Engineer: What is the target?

Analyst: An antibiotic biosynthesis monooxygenase from Peptoniphilaceae, possibly just one domain. The site spans helices and a loop running into a strand near the C-terminus. Every structure and binding outcome here is computed, not measured.

Engineer: The target sequence is: MFLFNRKIFKEEDYKKALELIEELVKKSQAEKGCIVYKAFRDIDNKYGLCIYEEWDSKESLEAHQSTEHFKRIVPQISEIAYERSPLYRFEDLD

The starting antibody Fv is: VH: QVQLQESGAEVMKPGASVKISCKATGYTFTNAIIEWMKQRPGGGLEYIGEIYPGNGQTYYNEKFKGKATFTADTSSNTAYMQLSSLTSEDSAVYYCARFGSEGDYWGQGTTLTVSS VL: DIELTQSPATLSVTPGDSVSLSCRASQSVVFEFHWYQQKSHEPPRLLIKYASKSESGIPSRFSGSGSGTDFTLSINSVETEDFGMYFCGQALFYPVTFGGGTKLEIK

Computed backbone of the complex, before any changes:
């Protein structure tokens, strides 16, 4: 299961966003069933960040959403995101 | 202060096209997504899709692909939604909206009536 | 698409009653879940964001609870200004979806 989103932040919130995302990435990468969890700078927006996720199953994604770090960190990111950013969901072509 | 000002009510014939505008003030237009919603008589809300004016990226709810087309003019800070091949099913109030950390803001709504 | 099912469709109450509105998602939306109020001839107004967090300026008699798939909006001691439509919405996954609404009306 593959996920992607893009988040935009105000300049004053960007340092906090990076700190939150850094911890989220580190702890998410340690989860069982996490294949990829990676953040990227949005080349076209100075205060934009993109997150790509790959999970081995829907069950692993649901477990991720129940973790302490998800429940603590993700709401804080959402509160400072300049826009709301739903996730795109993807499957393999096969 | 964020404001979204929509264009006025429209009465159209079946088969025509209409373009609804949404002028944004009070924030950096290119930094936030503009979303579009349809509300039928009786209260149901439907998400049509969105445009990111910063790079012109769009997302369309599959239900509205081929019906709605979004554009944005960064020189006038105005987003547009065009509805094509109008039918009576397109009669509704249409909202533009912006959501995020600075709050949720809705346009006042544009009433579209499609009648023969 | 994530389907949001609101119940009941209509609540008829007397001012001063306490009520609960239900919204159920067809799959988990975690906390990307919001409640809106809409009065006649107005755009919707955000009441509760992230399932349980009151928006600025919303009276304390409104509260939200739930997570995952089952969400509740509670109105403690309904006032006459509270009558109107209430919608739930989710923004975890594309496309954004809304519930069909609950009409709160005077008995």
């Amino acid at each position: 299961m593959f996920l992607f989103n893009r988040k935009i932040f105000k300049e004053e919130d960007y340092k906090k966003a990076l700190e939150l995302i850094e911890e989220l990435v580190k702890k998410s990468q340690a989860e069982k069933g996490c294949i990829v969890y990676k953040a990227f700078r949005d080349i076209d927006n100075k205060y934009g960040l993109c997150i790509y996720e790959e999970w081995d199953s829907k069950e692993s994604l649901e477990a991720h959403q129940s973790t302490e770090h998800f429940k603590r960190i993700v709401p804080q990111i959402s509160e400072i995101a300049y826009e709301r950013s739903p996730l795109y969901r993807f499957e393999d072509l096969d | 202060q964020v404001q979204l000002q929509e264009s006025g009510a429209e009465v159209m014939k079946p088969g025509a096209s209409v373009k609804i505008s949404c002028k944004a003030t009070g924030y950096t237009f290119t930094n936030a997504i503009i979303e579009w919603m349809k509300q039928r008589p009786g209260g149901g809300l439907e998400y049509i899709g969105e445009i990111y004016p910063g790079n012109g990226q769009t997302y369309y709810n599959e239900k509205f692909k081929g019906k709605a087309t979004f554009t944005a003019d960064t020189s006038s800070n105005t987003a547009y939604m065009q509805l094509s091949s109008l039918t009576s099913e397109d009669s509704a109030v249409y909202y533009c909206a912006r959501f995020g950390s600075e709050g949720d803001y809705w346009g006042q709504g544009t009433t579209l009536t499609v009648s023969s | 698409d994530i389907e949001l099912t609101q119940s009941p469709a209509t609540l008829s109450v007397t001012p001063g009653d306490s009520v609960s509105l239900s919204c159920r998602a067809s799959q988990s939306v975690v906390f990307e879940f919001h409640w809106y109020q809409q009065k006649s001839h107005e755009p919707p107004r955000l009441l509760i964001k992230y399932a349980s967090k009151s928006e600025s300026g919303i009276p304390s008699r409104f509260s939200g609870s739930g997570s995952g798939t089952d969400f509740t909006l509670s109105i403690n001691s309904v006032e006459t200004e509270d009558f109107g439509m209430y919608f739930c919405g989710q923004a975890l996954f594309y496309p954004v979806t809304f519930g069909g609404g609950t009409k709160l009306e005077i008995k």

Its heavy (HC) and light (LC) chains are each numbered sequentially. How does LC Tyr94Arg affect binding strength?

Analyst: Predicted binding strength decreases. In CDR-L3, Tyr94 lies against target Pro86 and Tyr88, its backbone hydrogen-bonding to Leu87 and Arg89. Arginine keeps all this and bonds to Pro86's backbone too. Elsewhere, though some contacts form, HC Glu35 loses its salt bridge to target Arg84, which may outweigh the gains.

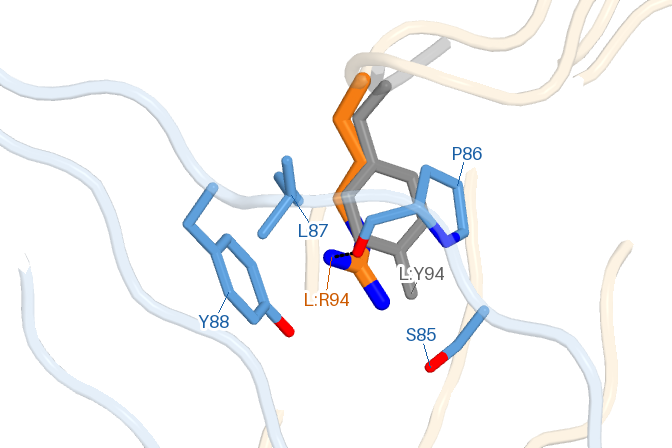
LC Tyr94Arg near target Pro86, Leu87 and Tyr88, with the old side chain gray, the new orange and target residues blue. Each close-up shows one of several predicted models, with close polar atoms joined by dashes; the description keeps to bonds found in a majority of the models.

Engineer: Does HC Gly100Asn gain or lose affinity?

Analyst: It loses much of its predicted affinity. This CDR-H3 glycine only grazes target Ala81 through Arg84, and the variant cannot be placed reliably. Asparagine may crowd that stretch.

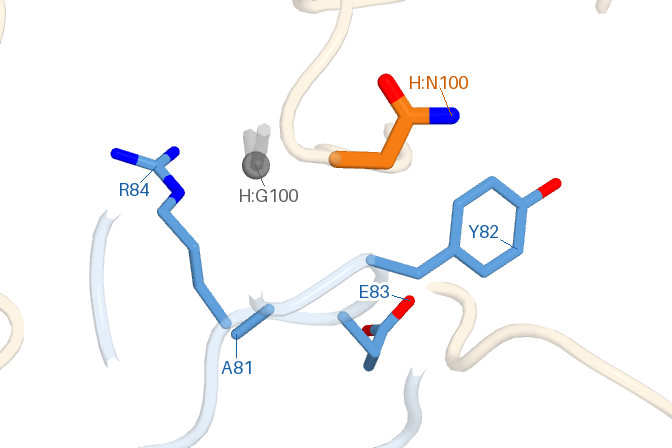
HC Gly100Asn beside target Ala81 through Arg84.

Engineer: How would HC Asn31Thr + HC Gly100Thr + LC Phe93Tyr compare with the starting design?

Analyst: Higher predicted affinity, making it the incumbent, our best design so far. HC Thr100 settles against target Tyr82, while position 31 in CDR-H1 largely withdraws from it. LC Tyr93 keeps phenylalanine's contacts with target Leu87 and Arg89, and its hydroxyl allows a hydrogen bond to Gln65. HC Ser101 loses its hold on target Ile80 and Ala81. No swap can be credited individually.

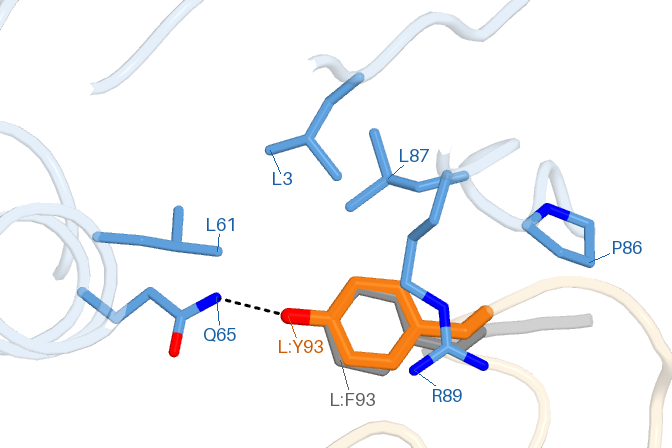
LC Phe93Tyr among target Leu61, Gln65, Leu87 and Arg89.

Engineer: What does HC Thr100Ile do to binding strength?

Analyst: Predicted strength falls sharply, and no dependable pose emerges. Threonine rests against target Tyr82; isoleucine is bulkier and lacks the hydroxyl. Since glycine and threonine are accommodated but asparagine and isoleucine are not, space is probably tight.

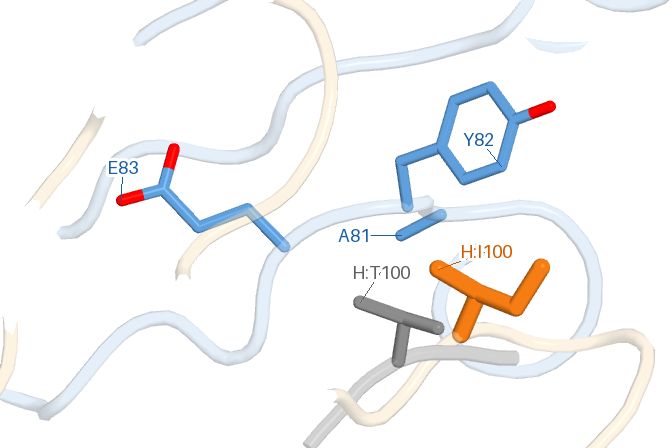
HC Thr100Ile beside target Ala81, Tyr82 and Glu83.

Engineer: Is affinity gained or lost with LC Tyr93Gln + Tyr94His + Val96Thr?

Analyst: The predicted loss is large, and the binding arrangement becomes uncertain. The tyrosines cover target Pro86 through Arg89, and LC Val96 touches target Arg84. Making this CDR-L3 surface more polar plausibly weakens its packing, but the swaps cannot be separated.

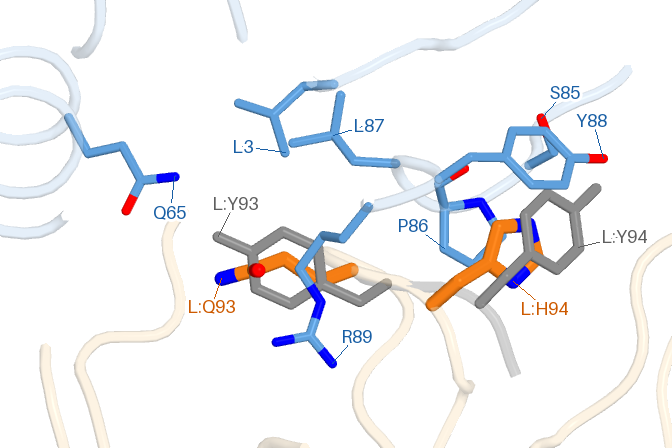
LC Tyr93Gln + Tyr94His near target Gln65 and Pro86 through Arg89.

Engineer: Imagine the incumbent with LC Val30Arg + Phe31Asn + Tyr50Phe. How does it compare?

Analyst: Far lower expected affinity, without a trustworthy pose. In CDR-L1, Val30 meets target Gln65 and Phe31 meets target Pro75; Tyr50 in CDR-L2 only brushes target Ser78. Polar replacements may suit that helical surface poorly, though the blame cannot be assigned.

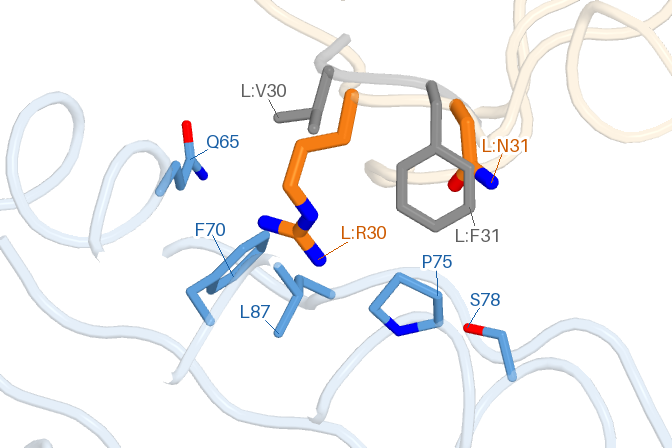
LC Val30Arg + Phe31Asn laid onto the incumbent's pose, near target Gln65, Phe70 and Pro75.

Engineer: What is the impact of LC Tyr94Pro?

Analyst: Computed binding strength drops steeply, leaving the pose unresolved. Tyrosine contacts target Pro86 and Tyr88 and pairs backbones with Leu87. Proline has neither an aromatic ring nor a backbone NH, so both interactions could suffer.

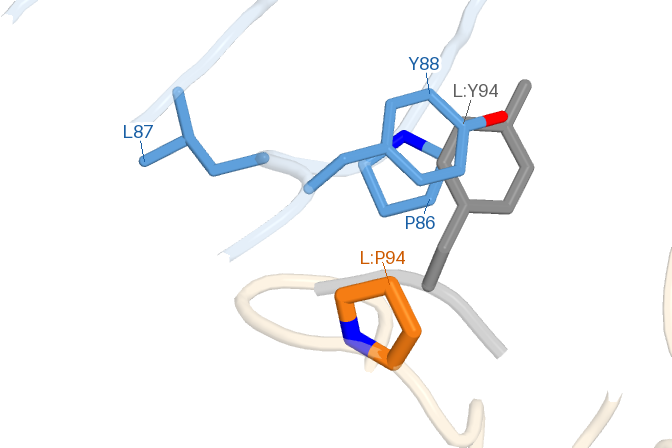
LC Tyr94Pro beside target Pro86, Leu87 and Tyr88.

Engineer: Does LC Tyr94Asn gain or lose affinity?

Analyst: It loses heavily in the prediction, again with no reliable placement. Asparagine retains the backbone NH, which suggests that tyrosine's broad contact with target Pro86 and Tyr88 matters in itself.

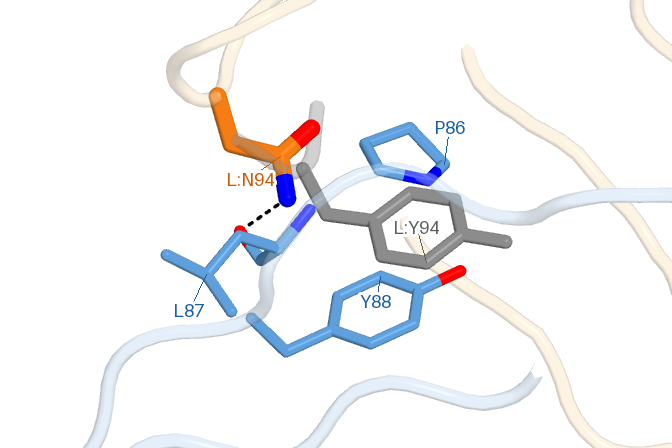
LC Tyr94Asn beside target Pro86, Leu87 and Tyr88.

Engineer: How would a version differing only by HC Ser101Lys compare?

Analyst: Higher predicted affinity, and it becomes the incumbent. Serine at this CDR-H3 position now touches target Tyr82 and pairs with its backbone. Lysine preserves both interactions and reaches target Asp13 with its long, positively charged side chain. That salt bridge likely explains the gain.

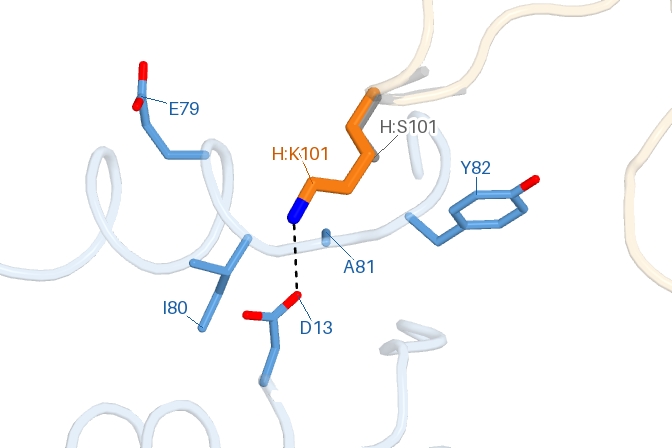
HC Ser101Lys with target Asp13 and Glu79 through Tyr82.

Engineer: How does HC Glu102Asp affect binding strength?

Analyst: Predicted strength is essentially unaffected, so the incumbent stays. The shorter acid keeps the salt bridge to target Lys10 but gives up contact with Tyr82, which appears dispensable for this CDR-H3 residue.

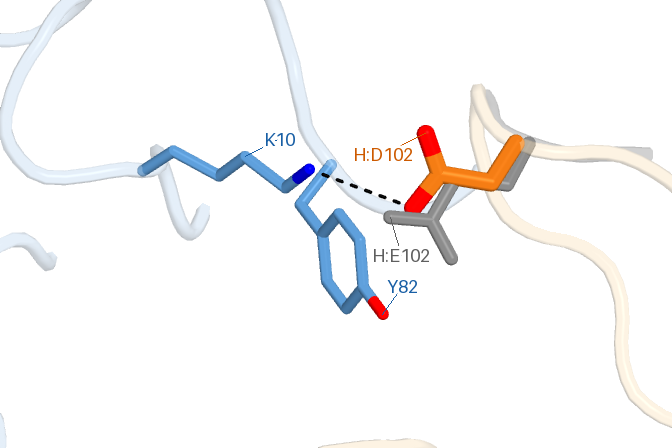
HC Glu102Asp with target Lys10 and Tyr82.

Engineer: Does LC Tyr94Leu gain or lose?

Analyst: It loses substantial predicted affinity and has no convincing pose. Leucine is hydrophobic, but shorter than tyrosine and not flat. Hydrophobicity alone seems insufficient against target Pro86 and Tyr88.

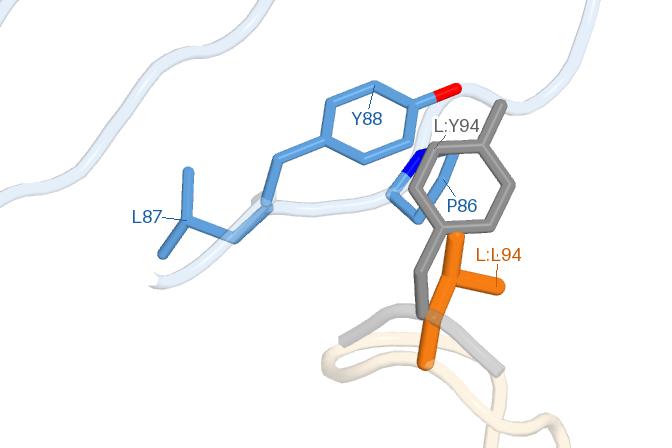
LC Tyr94Leu beside target Pro86, Leu87 and Tyr88.

Engineer: Suppose the incumbent carries LC Lys53Glu + Tyr93Trp + Tyr94Pro. How does affinity compare?

Analyst: Much lower in the model, with the placement in doubt. Lys53 in CDR-L2 forms a salt bridge with target Glu79, which glutamate could repel. Tryptophan removes the hydroxyl near target Gln65. But LC Tyr94Pro alone already causes a large predicted loss in an earlier step, so the other swaps' effects remain unknown.

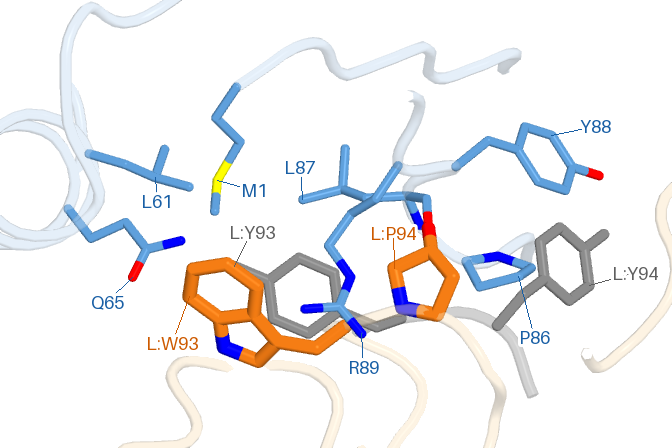
LC Tyr93Trp + Tyr94Pro near target Gln65 and Pro86 through Arg89.

Engineer: What does LC Ala91Val do to binding strength?

Analyst: Predicted strength increases, giving a new incumbent. This CDR-L3 alanine scarcely reaches target Arg84 and Pro86, whereas valine presses against Arg84, probably filling spare room. HC Thr100 also gains contact with target Glu83, while LC Phe31 loses touch with target Ser78.

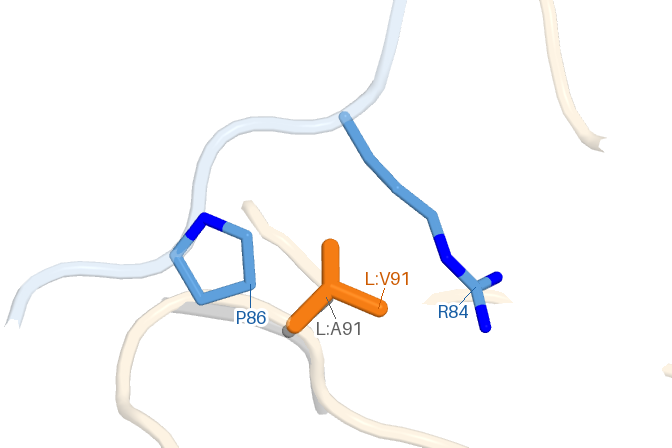
LC Ala91Val with target Arg84 and Pro86.

Engineer: On this incumbent, does HC Glu102Asp gain or lose affinity?

Analyst: Neither; predicted affinity is about unchanged, and glutamate stays. Again the bridge to target Lys10 survives and the Tyr82 contact goes, while LC Lys53 nestles against target Glu79. Charge seems to matter more than length here.

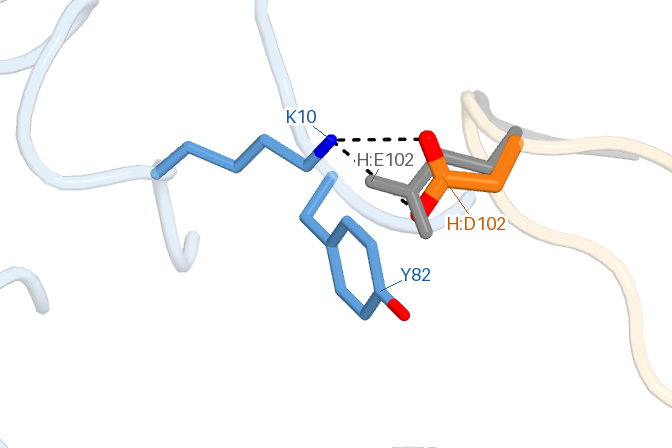
HC Glu102Asp with target Lys10 and Tyr82.

Engineer: How would LC Tyr94Trp compare?

Analyst: Lower predicted affinity. Tryptophan still meets target Pro86 and Tyr88 and pairs with Leu87, but the backbone bond to Arg89 disappears. At target Arg84, LC Val96 gains contact and LC Tyr36 loses a hydrogen bond. The larger ring may shift the fit.

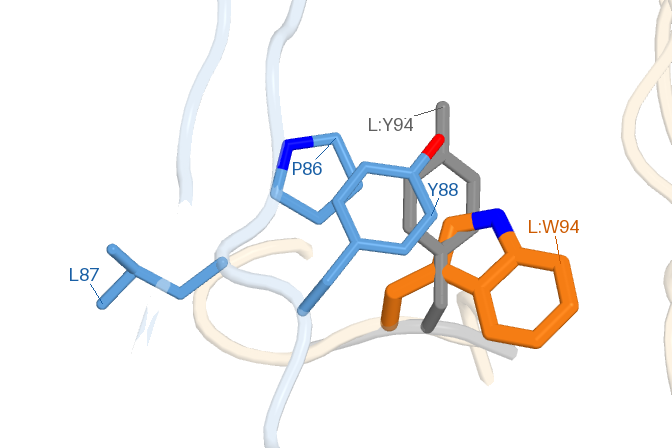
LC Tyr94Trp beside target Pro86, Leu87 and Tyr88.

Engineer: What is the impact of LC Tyr94Ala?

Analyst: Predicted binding strength decreases greatly. Alanine keeps the same target partners and backbone bonds, so local contacts alone don't explain it. New contacts form with target Asn45 and Tyr88, but HC Ile33 releases target Glu83 and HC Glu35 loses its bridge to target Arg84. Tyrosine's bulk may help seat both chains.

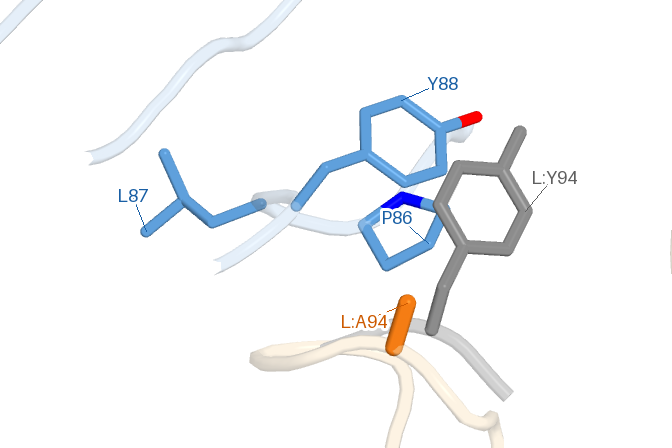
LC Tyr94Ala beside target Pro86, Leu87 and Tyr88.

Engineer: Which design is best overall?

Analyst: The one carrying HC Asn31Thr + Gly100Thr + Ser101Lys and LC Ala91Val + Phe93Tyr. Its predicted binding is far better than the start's, with a confidently modelled interface.

Its sequence is: VH: QVQLQESGAEVMKPGASVKISCKATGYTFTTAIIEWMKQRPGGGLEYIGEIYPGNGQTYYNEKFKGKATFTADTSSNTAYMQLSSLTSEDSAVYYCARFTKEGDYWGQGTTLTVSS VL: DIELTQSPATLSVTPGDSVSLSCRASQSVVFEFHWYQQKSHEPPRLLIKYASKSESGIPSRFSGSGSGTDFTLSINSVETEDFGMYFCGQVLYYPVTFGGGTKLEIK

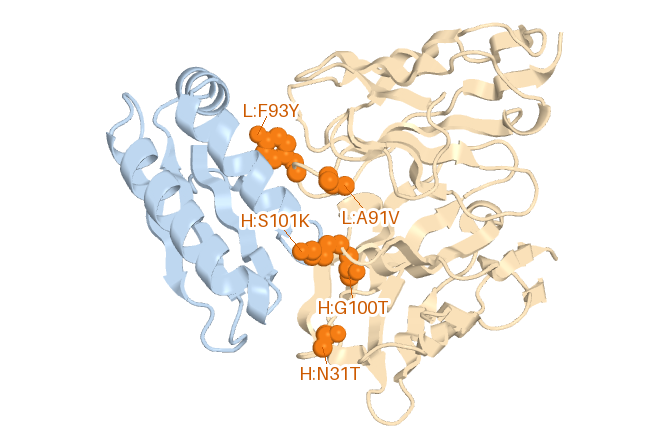
The final complex, with the target pale blue, the binder pale orange and side chains differing from the start as orange spheres.

Engineer: What does this target want from a binder?

Analyst: The predictions favor a close fit along target Tyr82 through Arg89. LC 92 and 94 pair with target Leu87's backbone, and LC 94 prefers tyrosine to every replacement tried, with only the large arginine and tryptophan limiting the damage. LC Tyr93 covers target Leu87 and Arg89, though its Gln65 bond is absent from the final model. Target Arg84 favors valine over alanine at LC 91, and is also held by HC Glu35, HC Phe99 and LC Tyr36. HC 100 suits a compact residue such as threonine.

Around that core, the predictions favor complementary charges: HC Lys101 for target Asp13, either acid at HC 102 for target Lys10 and, less directly tested, LC Lys53 for target Glu79. Hydrophobic LC Val30 and Phe31 cover the helical surface. The predictions argue against replacing LC Tyr94, putting asparagine or isoleucine at HC 100, or making several hydrophobic LC contacts polar at once.